Q: A proline follows directly on another proline in a surface loop of the target, a DUF2249 domain-containing protein from Colwelliaceae. How does a minibinder meet that site?
The target sequence: MQQVDLNVSELEPPEPMTKVLTALAQLQPWQYLKVFHRREPFPLYEKLAQAGWAYQCQRIKENQFNIYIYRQTDHDKFRQQLSQHLNQKYSDL
The starting binder: MALDFGGLSGAARRRLRRRLHPDGIRFMRDYQRAATSGGSPAAVRRRSLRRAARRLRIPVAEVEASADMRDYILNLMFLLWVEHQQQ

Here is the predicted structure of the unmutated complex.
């Protein structure tokens, strides 16, 4: 699957949500979204689920979150791809 | 109200949405006008947050002091407006 990056960490509401929803509407079937955000966008999560999207939030530090947004039908593909990435990252201890 | 917004129950989230629905519509209409006419989006955000705080019976000072609470309320109001537009 191909990653599309979206950095909204410097934007003020409602601009982060506007850009995320626009990006999801334009997302191709083989793509998923990675969002760089300064806050976890909790209100978005219910809307994502209702529209057939899934997410995974990774807190990097206090004001830095990576939110992966992918189609629920891609769950197994995304989980496998993420697992392979983590194994490569930690293979050299 | 808990500071951990990820811990809100489904019932609590539905209650917030019902209470803020008119404020979300008003926020976005005011925001769009300010953004397209050279107004102050910052002033609209601040005014809308104060109104939402009073609607929710949360002290205005508490809302204004918490970046997490400010972002949550403003984003929720935006999403309520989006849903209203789809009606």
């Amino acid at each position: 699957m191909q990653q599309v990056d979206l950095n909204v960490s410097e934007l003020e509401p409602p601009e982060p949500m506007t850009k995320v929803l626009t990006a999801l509407a334009q997302l191709q079937p083989w793509q998923y979204l990675k969002v760089f955000h300064r806050r976890e966008p909790f209100p978005l999560y219910e809307k994502l689920a209702q529209a057939g999207w899934a997410y995974q939030c990774q807190r990097i530090k206090e004001n830095q979150f990576n939110i992966y947004i992918y189609r629920q039908t891609d769950h197994d593909k995304f989980r496998q791809q993420l697992s392979q990435h983590l194994n490569q990252k930690y293979s050299d201890l | 109200m808990a500071l951990d917004f990820g811990g809100l129950s489904g019932a609590a989230r539905r209650r917030l949405r019902r209470r803020l629905h008119p404020d979300g519509i008003r926020f976005m209409r005011d925001y769009q006008r300010a953004a397209t006419s050279g107004g102050s989006p910052a002033a609209v955000r601040r005014r809308s947050l104060r109104r939402a705080a009073r609607r929710l019976r949360i002290p205005v000072a508490e809302v204004e002091a918490s970046a997490d609470m400010r972002d949550y309320i403003l984003n929720l109001m935006f999403l309520l407006w989006v849903e209203h537009q789809q009606q």

A: The binder's helices 1 and 4 meet that proline, the target's Pro14, and its neighbor Pro13. Nearby lies a nonpolar patch of Met17, Leu21, Phe42 and Pro43, bordered by charged residues. Every structure here is a model, and every outcome is computed from one, not measured.

Q: Swaps are numbered on the binder, and each round is compared with the incumbent, the best design so far. What about Y72F+L76G? In helix 4, Tyr72 rests on the target's Phe42 and Pro43, while Leu76 grazes Pro43.

A: It ranks far worse. Neither new residue keeps a steady contact, and the salt bridge to the target's Glu46 passes from binder Arg13 to Arg14 and Arg17. Glycine may loosen the helix, though the swaps aren't separated.

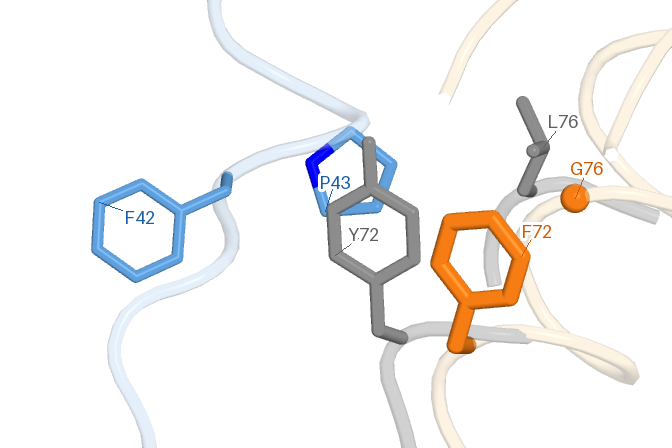
Y72F+L76G beside target Phe42 and Pro43, with old side chains gray, new ones orange and target residues blue. Only one of the repeated predictions is pictured each time, with dashes for its possible hydrogen bonds; the text goes by what most predictions agree on, which may be fewer bonds.

Q: And F27I+M28L+F78L? Phe27 and Met28 in helix 1 touch the target's Pro14, and Phe78 in helix 4 covers Pro14, Met17, Thr18 and Leu21.

A: A large predicted loss, with no reliable placement of the binder. Removing two aromatic rings around Pro14 plausibly hurts, but no single swap can be blamed.

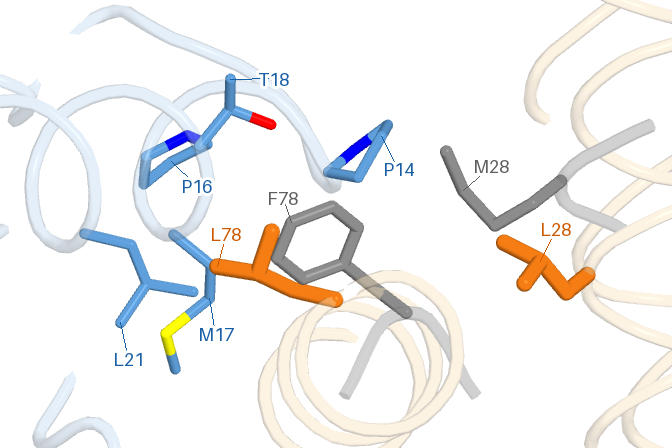
F78L and M28L laid onto the earlier pose, near target Pro14, Met17, Thr18 and Leu21.

Q: How does F27Y+Y31F fare? Both old rings lie against the target's Pro14, and Tyr31 hydrogen-bonds to Glu15.

A: It comes out behind in the prediction. Tyr27 only brushes the prolines, binder Asn75 leaves Pro13, and Phe31 keeps Pro14 but has no hydroxyl for Glu15. Either looser packing or the missing bond could be responsible.

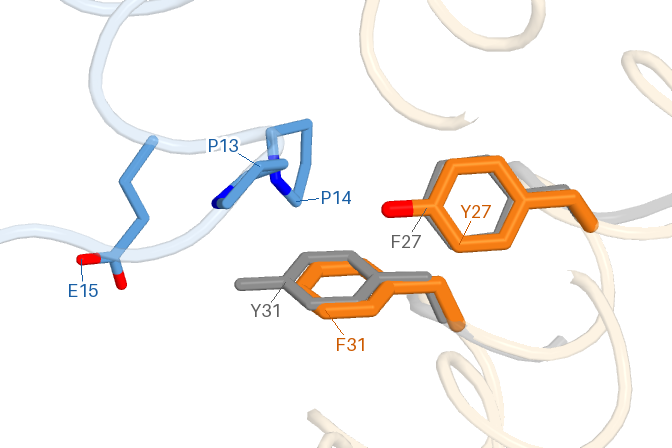
F27Y+Y31F beside target Pro13, Pro14 and Glu15.

Q: Take F5Y+R45M+V82E. Phe5, in a loop, and Val82, in helix 4, skim the target's Phe42 and Leu21 respectively. Arg45 in helix 2 touches Glu12 and hydrogen-bonds to the Pro13 backbone.

A: Predicted binding is sharply reduced, and the complex cannot be modeled with confidence. Methionine cannot supply that hydrogen bond, and glutamate would put charge near a leucine, but these are only possible causes.

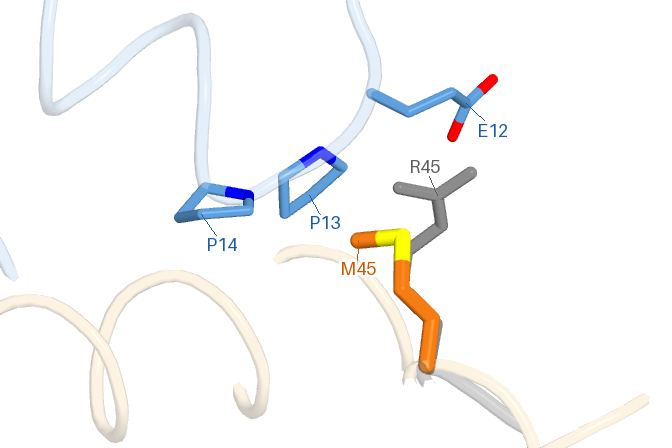
R45M laid onto the earlier pose, near target Glu12, Pro13 and Pro14.

Q: What of Y72F+L79I? Tyr72 meets the target's Phe42 and Pro43, and Leu79, further along helix 4, meets Pro43.

A: Predicted binding is essentially unchanged, so the starting design stays. Ile79 reaches Met17, Pro43, Leu44 and Lys47, and binder Gln86 bonds to Lys47, but Phe72 keeps only Pro43 and the Arg13 salt bridge goes. These may cancel. Y72F being tolerated here casts suspicion on the earlier L76G.

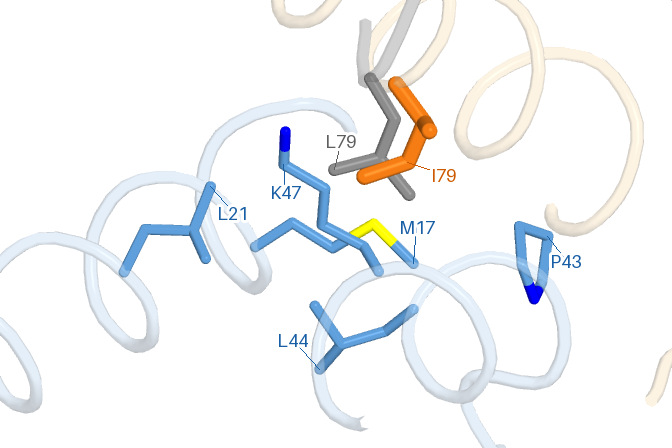
L79I beside target Met17, Leu21, Pro43, Leu44 and Lys47.

Q: Consider F27W+A35K, both in helix 1. Phe27 touches the target's Pro14, and Ala35 has no lasting contact.

A: This ranks better and becomes the incumbent. Trp27 spans Pro13 and Pro14, and Lys35 forms a salt bridge with Glu15, although binder Arg70 now sits near the target's like-charged Arg38. Proline rings stack well against broad aromatic faces, so either the tryptophan or the charge pair could explain it.

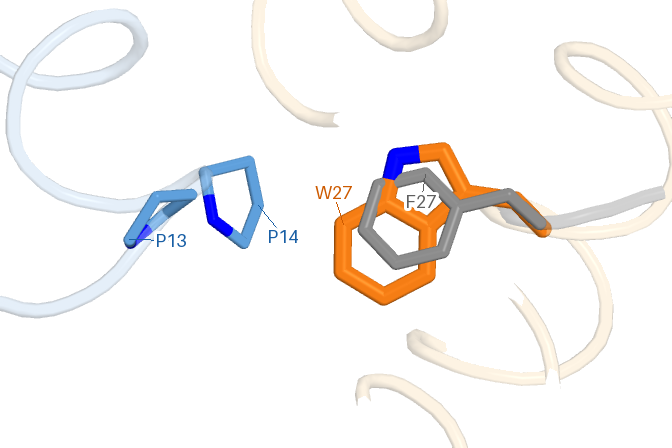
F27W beside target Pro13 and Pro14.

Q: What does D71E do? Asp71 in helix 4 lies against the target's Pro13, close to Glu12, and forms salt bridges with Arg38 and Arg39.

A: It is expected to reduce affinity. Glu71 keeps the Arg38 bridge but loses the one to Arg39, and binder Leu79 slips off Lys47. The charge is the same, so the shorter aspartate probably fits between the arginines better.

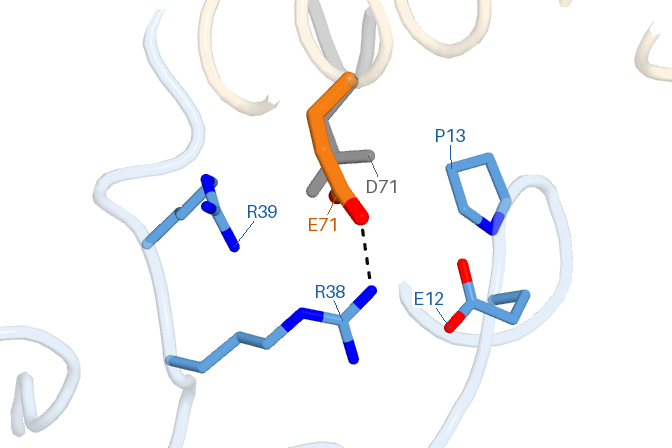
D71E beside target Glu12, Pro13, Arg38 and Arg39.

Q: And D68A+F78I+Q86K, all in helix 4? Asp68 pairs with the target's Arg39, Phe78 covers Pro14, Met17, Thr18 and Leu21, and Gln86 grazes Lys47.

A: It falls far behind in the prediction. Ala68 gives up the salt bridge, Ile78 no longer reaches Thr18 or Leu21, and Lys86 brings positive charge toward Lys47. Each could contribute.

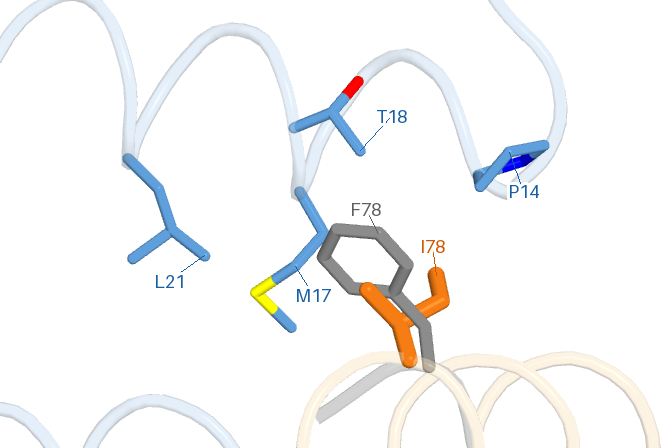
F78I beside target Pro14, Met17, Thr18 and Leu21.

Q: How about N75D? In the incumbent, Asn75 of helix 4 touches the target's Met17.

A: A predicted gain, and it is carried forward. Asp75 contacts Pro43 as well as Met17. It may sit more snugly, but with no new salt bridge, the contacts don't explain why an acid is favored.

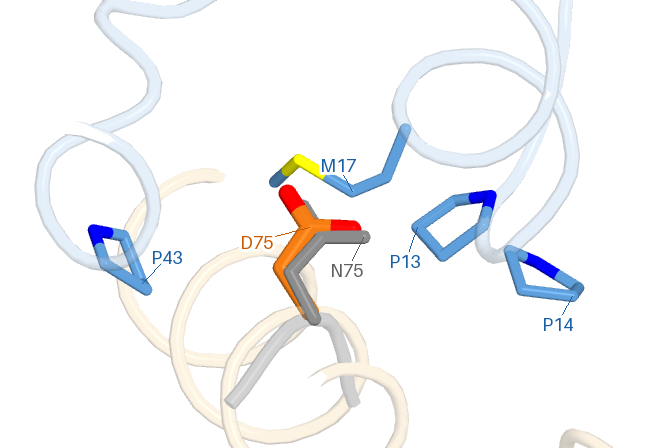
N75D beside target Pro13, Pro14, Met17 and Pro43.

Q: Then G7R+D68N+L79F? Gly7 is in a loop with no steady target contact, Asp68 pairs with Arg39, and Leu79 now touches Met17, Pro43 and Lys47.

A: The set is expected to enhance affinity, and all three swaps join the incumbent. Phe79 adds the target's Leu21 and Leu44, Asn68 holds Arg39 by a hydrogen bond, and Arg7 makes no lasting contact. Fuller coverage of the nonpolar patch is a plausible cause, though it isn't isolated.

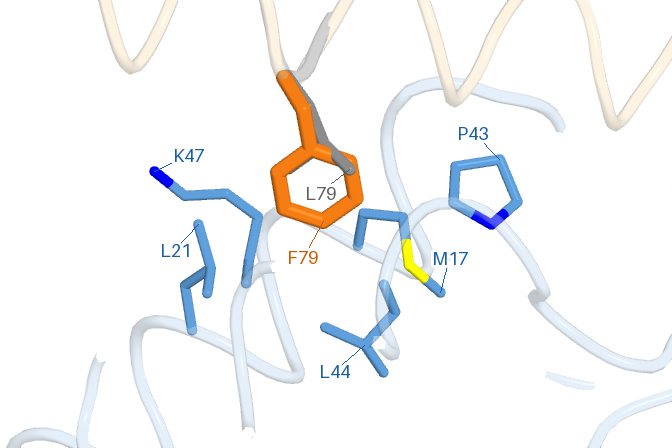
L79F beside target Met17, Leu21, Pro43, Leu44 and Lys47.

Q: What happens with D71F+Y72P+L76W? Asp71 bridges the target's Arg38 and Arg39, Tyr72 rests on Phe42 and Pro43, and Leu76 on Pro43.

A: It ranks worse. Phe71 touches the arginines without pairing with their charges, Pro72 hardly reaches Pro43, and Trp76 keeps that contact. Binder Arg17 replaces Arg13 at Glu46. The lost bridges may matter, as may a proline straining the helix.

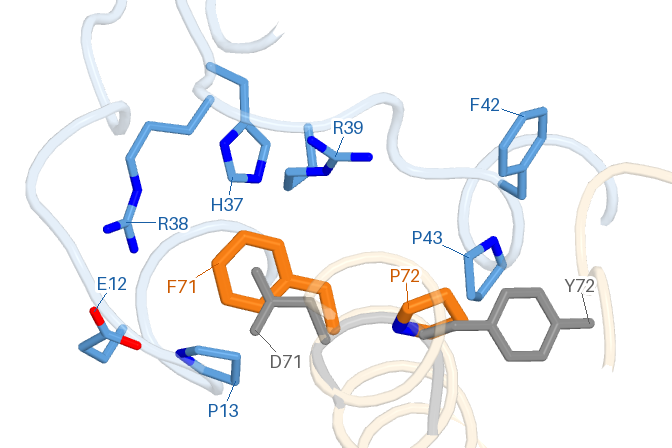
D71F and Y72P beside target Pro13, Arg38, Arg39, Phe42 and Pro43.

Q: And R13Y? Arg13 in helix 1 lies against the target's Glu46 and forms a salt bridge with it.

A: It ranks about level, and Arg13 stays. Tyr13 hydrogen-bonds to Glu46, which suggests a neutral donor can stand in for the charge.

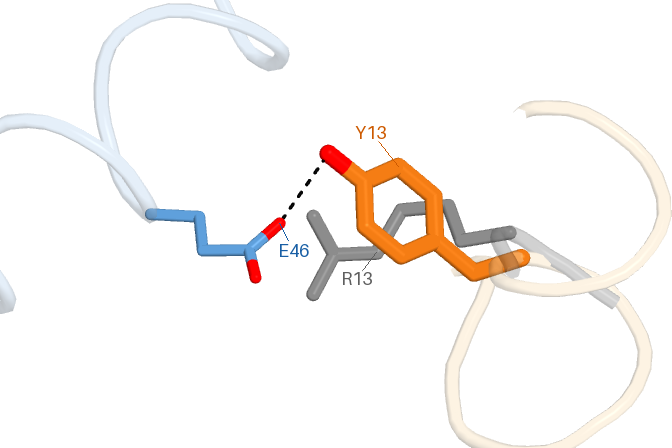
R13Y beside target Glu46.

Q: Take R13G+L76Q+F79D. Arg13 pairs with the target's Glu46, Leu76 touches Pro43, and Phe79 spans Met17, Leu21, Pro43, Leu44 and Lys47.

A: The predicted loss is large. Gly13 loses Glu46, Gln76 still touches Pro43, and binder Tyr72 leaves Phe42. Asp79 gains a salt bridge with Lys47 but abandons the nonpolar patch, probably a poor trade, though the other swaps may share the blame.

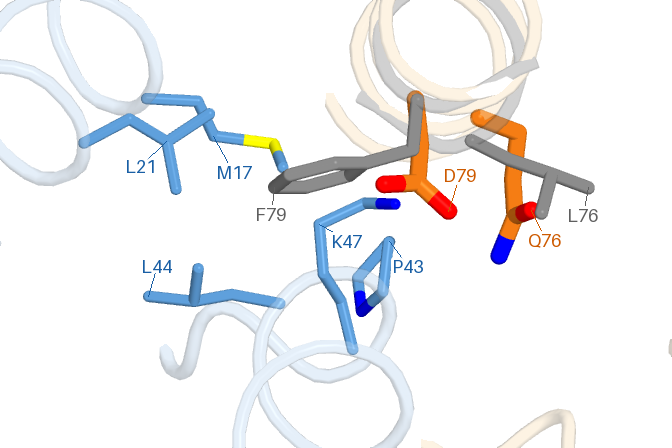
F79D and L76Q beside target Met17, Leu21, Pro43, Leu44 and Lys47.

Q: What about R45Y+D71L? Arg45 touches the target's Glu12 and bonds to the Pro13 backbone, while Asp71 bridges Arg38 and Arg39.

A: It ranks far worse. Tyr45 hydrogen-bonds to Glu12 and leans on Pro13 without the backbone bond. Leu71 touches Pro13 and both arginines but offers no countercharge. Packing apparently cannot replace these polar links.

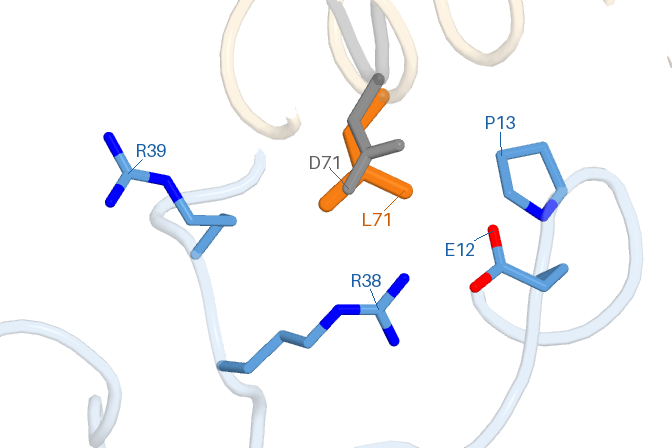
D71L beside target Glu12, Pro13, Arg38 and Arg39.

Q: How does F79W do? Phe79 covers the target's Met17, Leu21, Pro43, Leu44 and Lys47.

A: Predicted binding is reduced. Trp79 touches the same residues, but binder Leu76 loses Pro43 and binder Arg17 approaches the like-charged Lys47. The larger ring may displace its neighbors without covering anything new.

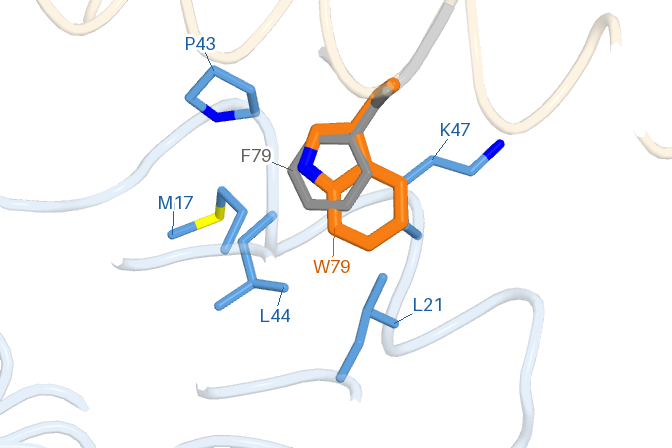
F79W beside target Met17, Leu21, Pro43, Leu44 and Lys47.

Q: And L74T? Leu74 in helix 4 rests against the target's Pro13.

A: It comes out behind in the prediction. Thr74 still touches Pro13, but binder Asp71 no longer does. Threonine is smaller, more polar and less suited to a helix, which may loosen the fit.

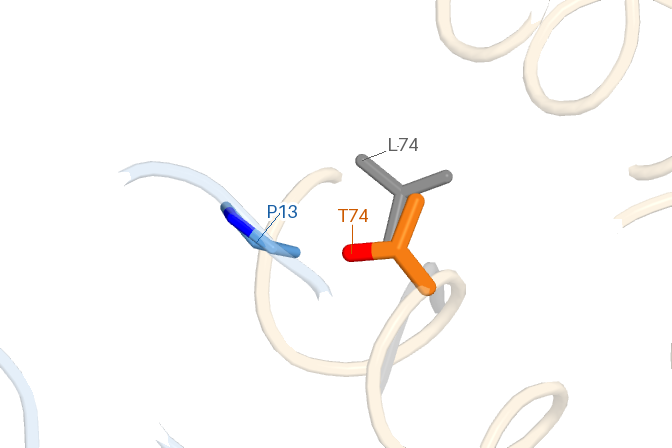
L74T beside target Pro13.

Q: What of K35R+Y72F? Lys35 pairs with the target's Glu15, and Tyr72 meets Phe42 and Pro43.

A: The prediction shows no real change, so the incumbent stands. Arg35 keeps the salt bridge and Phe72 keeps both contacts. Either positive side chain seems to serve at 35, and the hydroxyl at 72 looks dispensable.

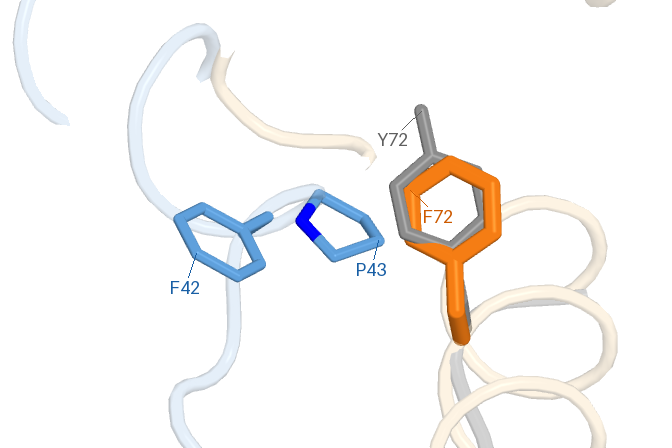
Y72F beside target Phe42 and Pro43.

Q: Which design is best overall?

A: The one carrying G7R+F27W+A35K+D68N+N75D+L79F. It ranks far better than the start, with a confidently modeled interface.
Its sequence: MALDFGRLSGAARRRLRRRLHPDGIRWMRDYQRAKTSGGSPAAVRRRSLRRAARRLRIPVAEVEASANMRDYILDLMFFLWVEHQQQ

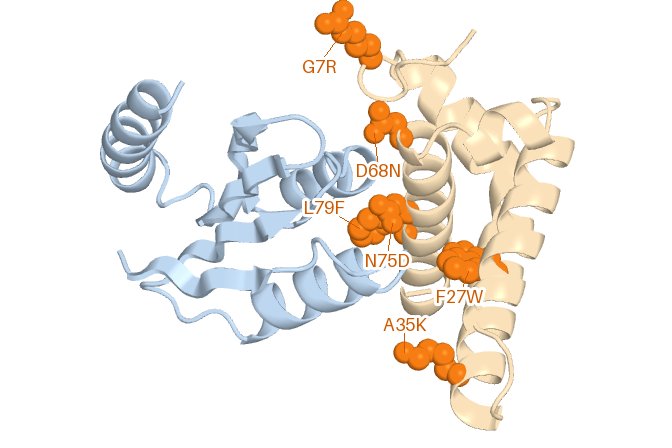
The final complex, with the target pale blue, the binder pale orange and side chains that differ from the start as orange spheres.

Q: So what does this target want from a binder?

A: The predictions favor nonpolar cover for its prolines and the adjoining patch. On the binder, that means Trp27, Met28, Tyr31 and Leu74 around the proline pair, phenylalanines at 78 and 79 over Met17 and Leu21, and an aromatic ring at 72 with Leu76 beside Pro43. Aspartate is preferred to asparagine at 75.

Around the edge, they favor matched polar partners: Asp71 for the target's Arg38 and Arg39, Asn68 or aspartate for Arg39, Arg45 for the Pro13 backbone, the Tyr31 hydroxyl and a positive residue at 35 for Glu15, and arginine or tyrosine at 13 for Glu46. Binder Glu83 also pairs with Lys47, though no swap tests it.

The clearest things to avoid, each shown by a lone swap, are glutamate at 71, threonine at 74 and tryptophan at 79. Combined swaps also argue, less directly, against a nonpolar residue at 71, a smaller one at 78, an acid at 79, losing Arg45, and glycine or proline within the contacting helices.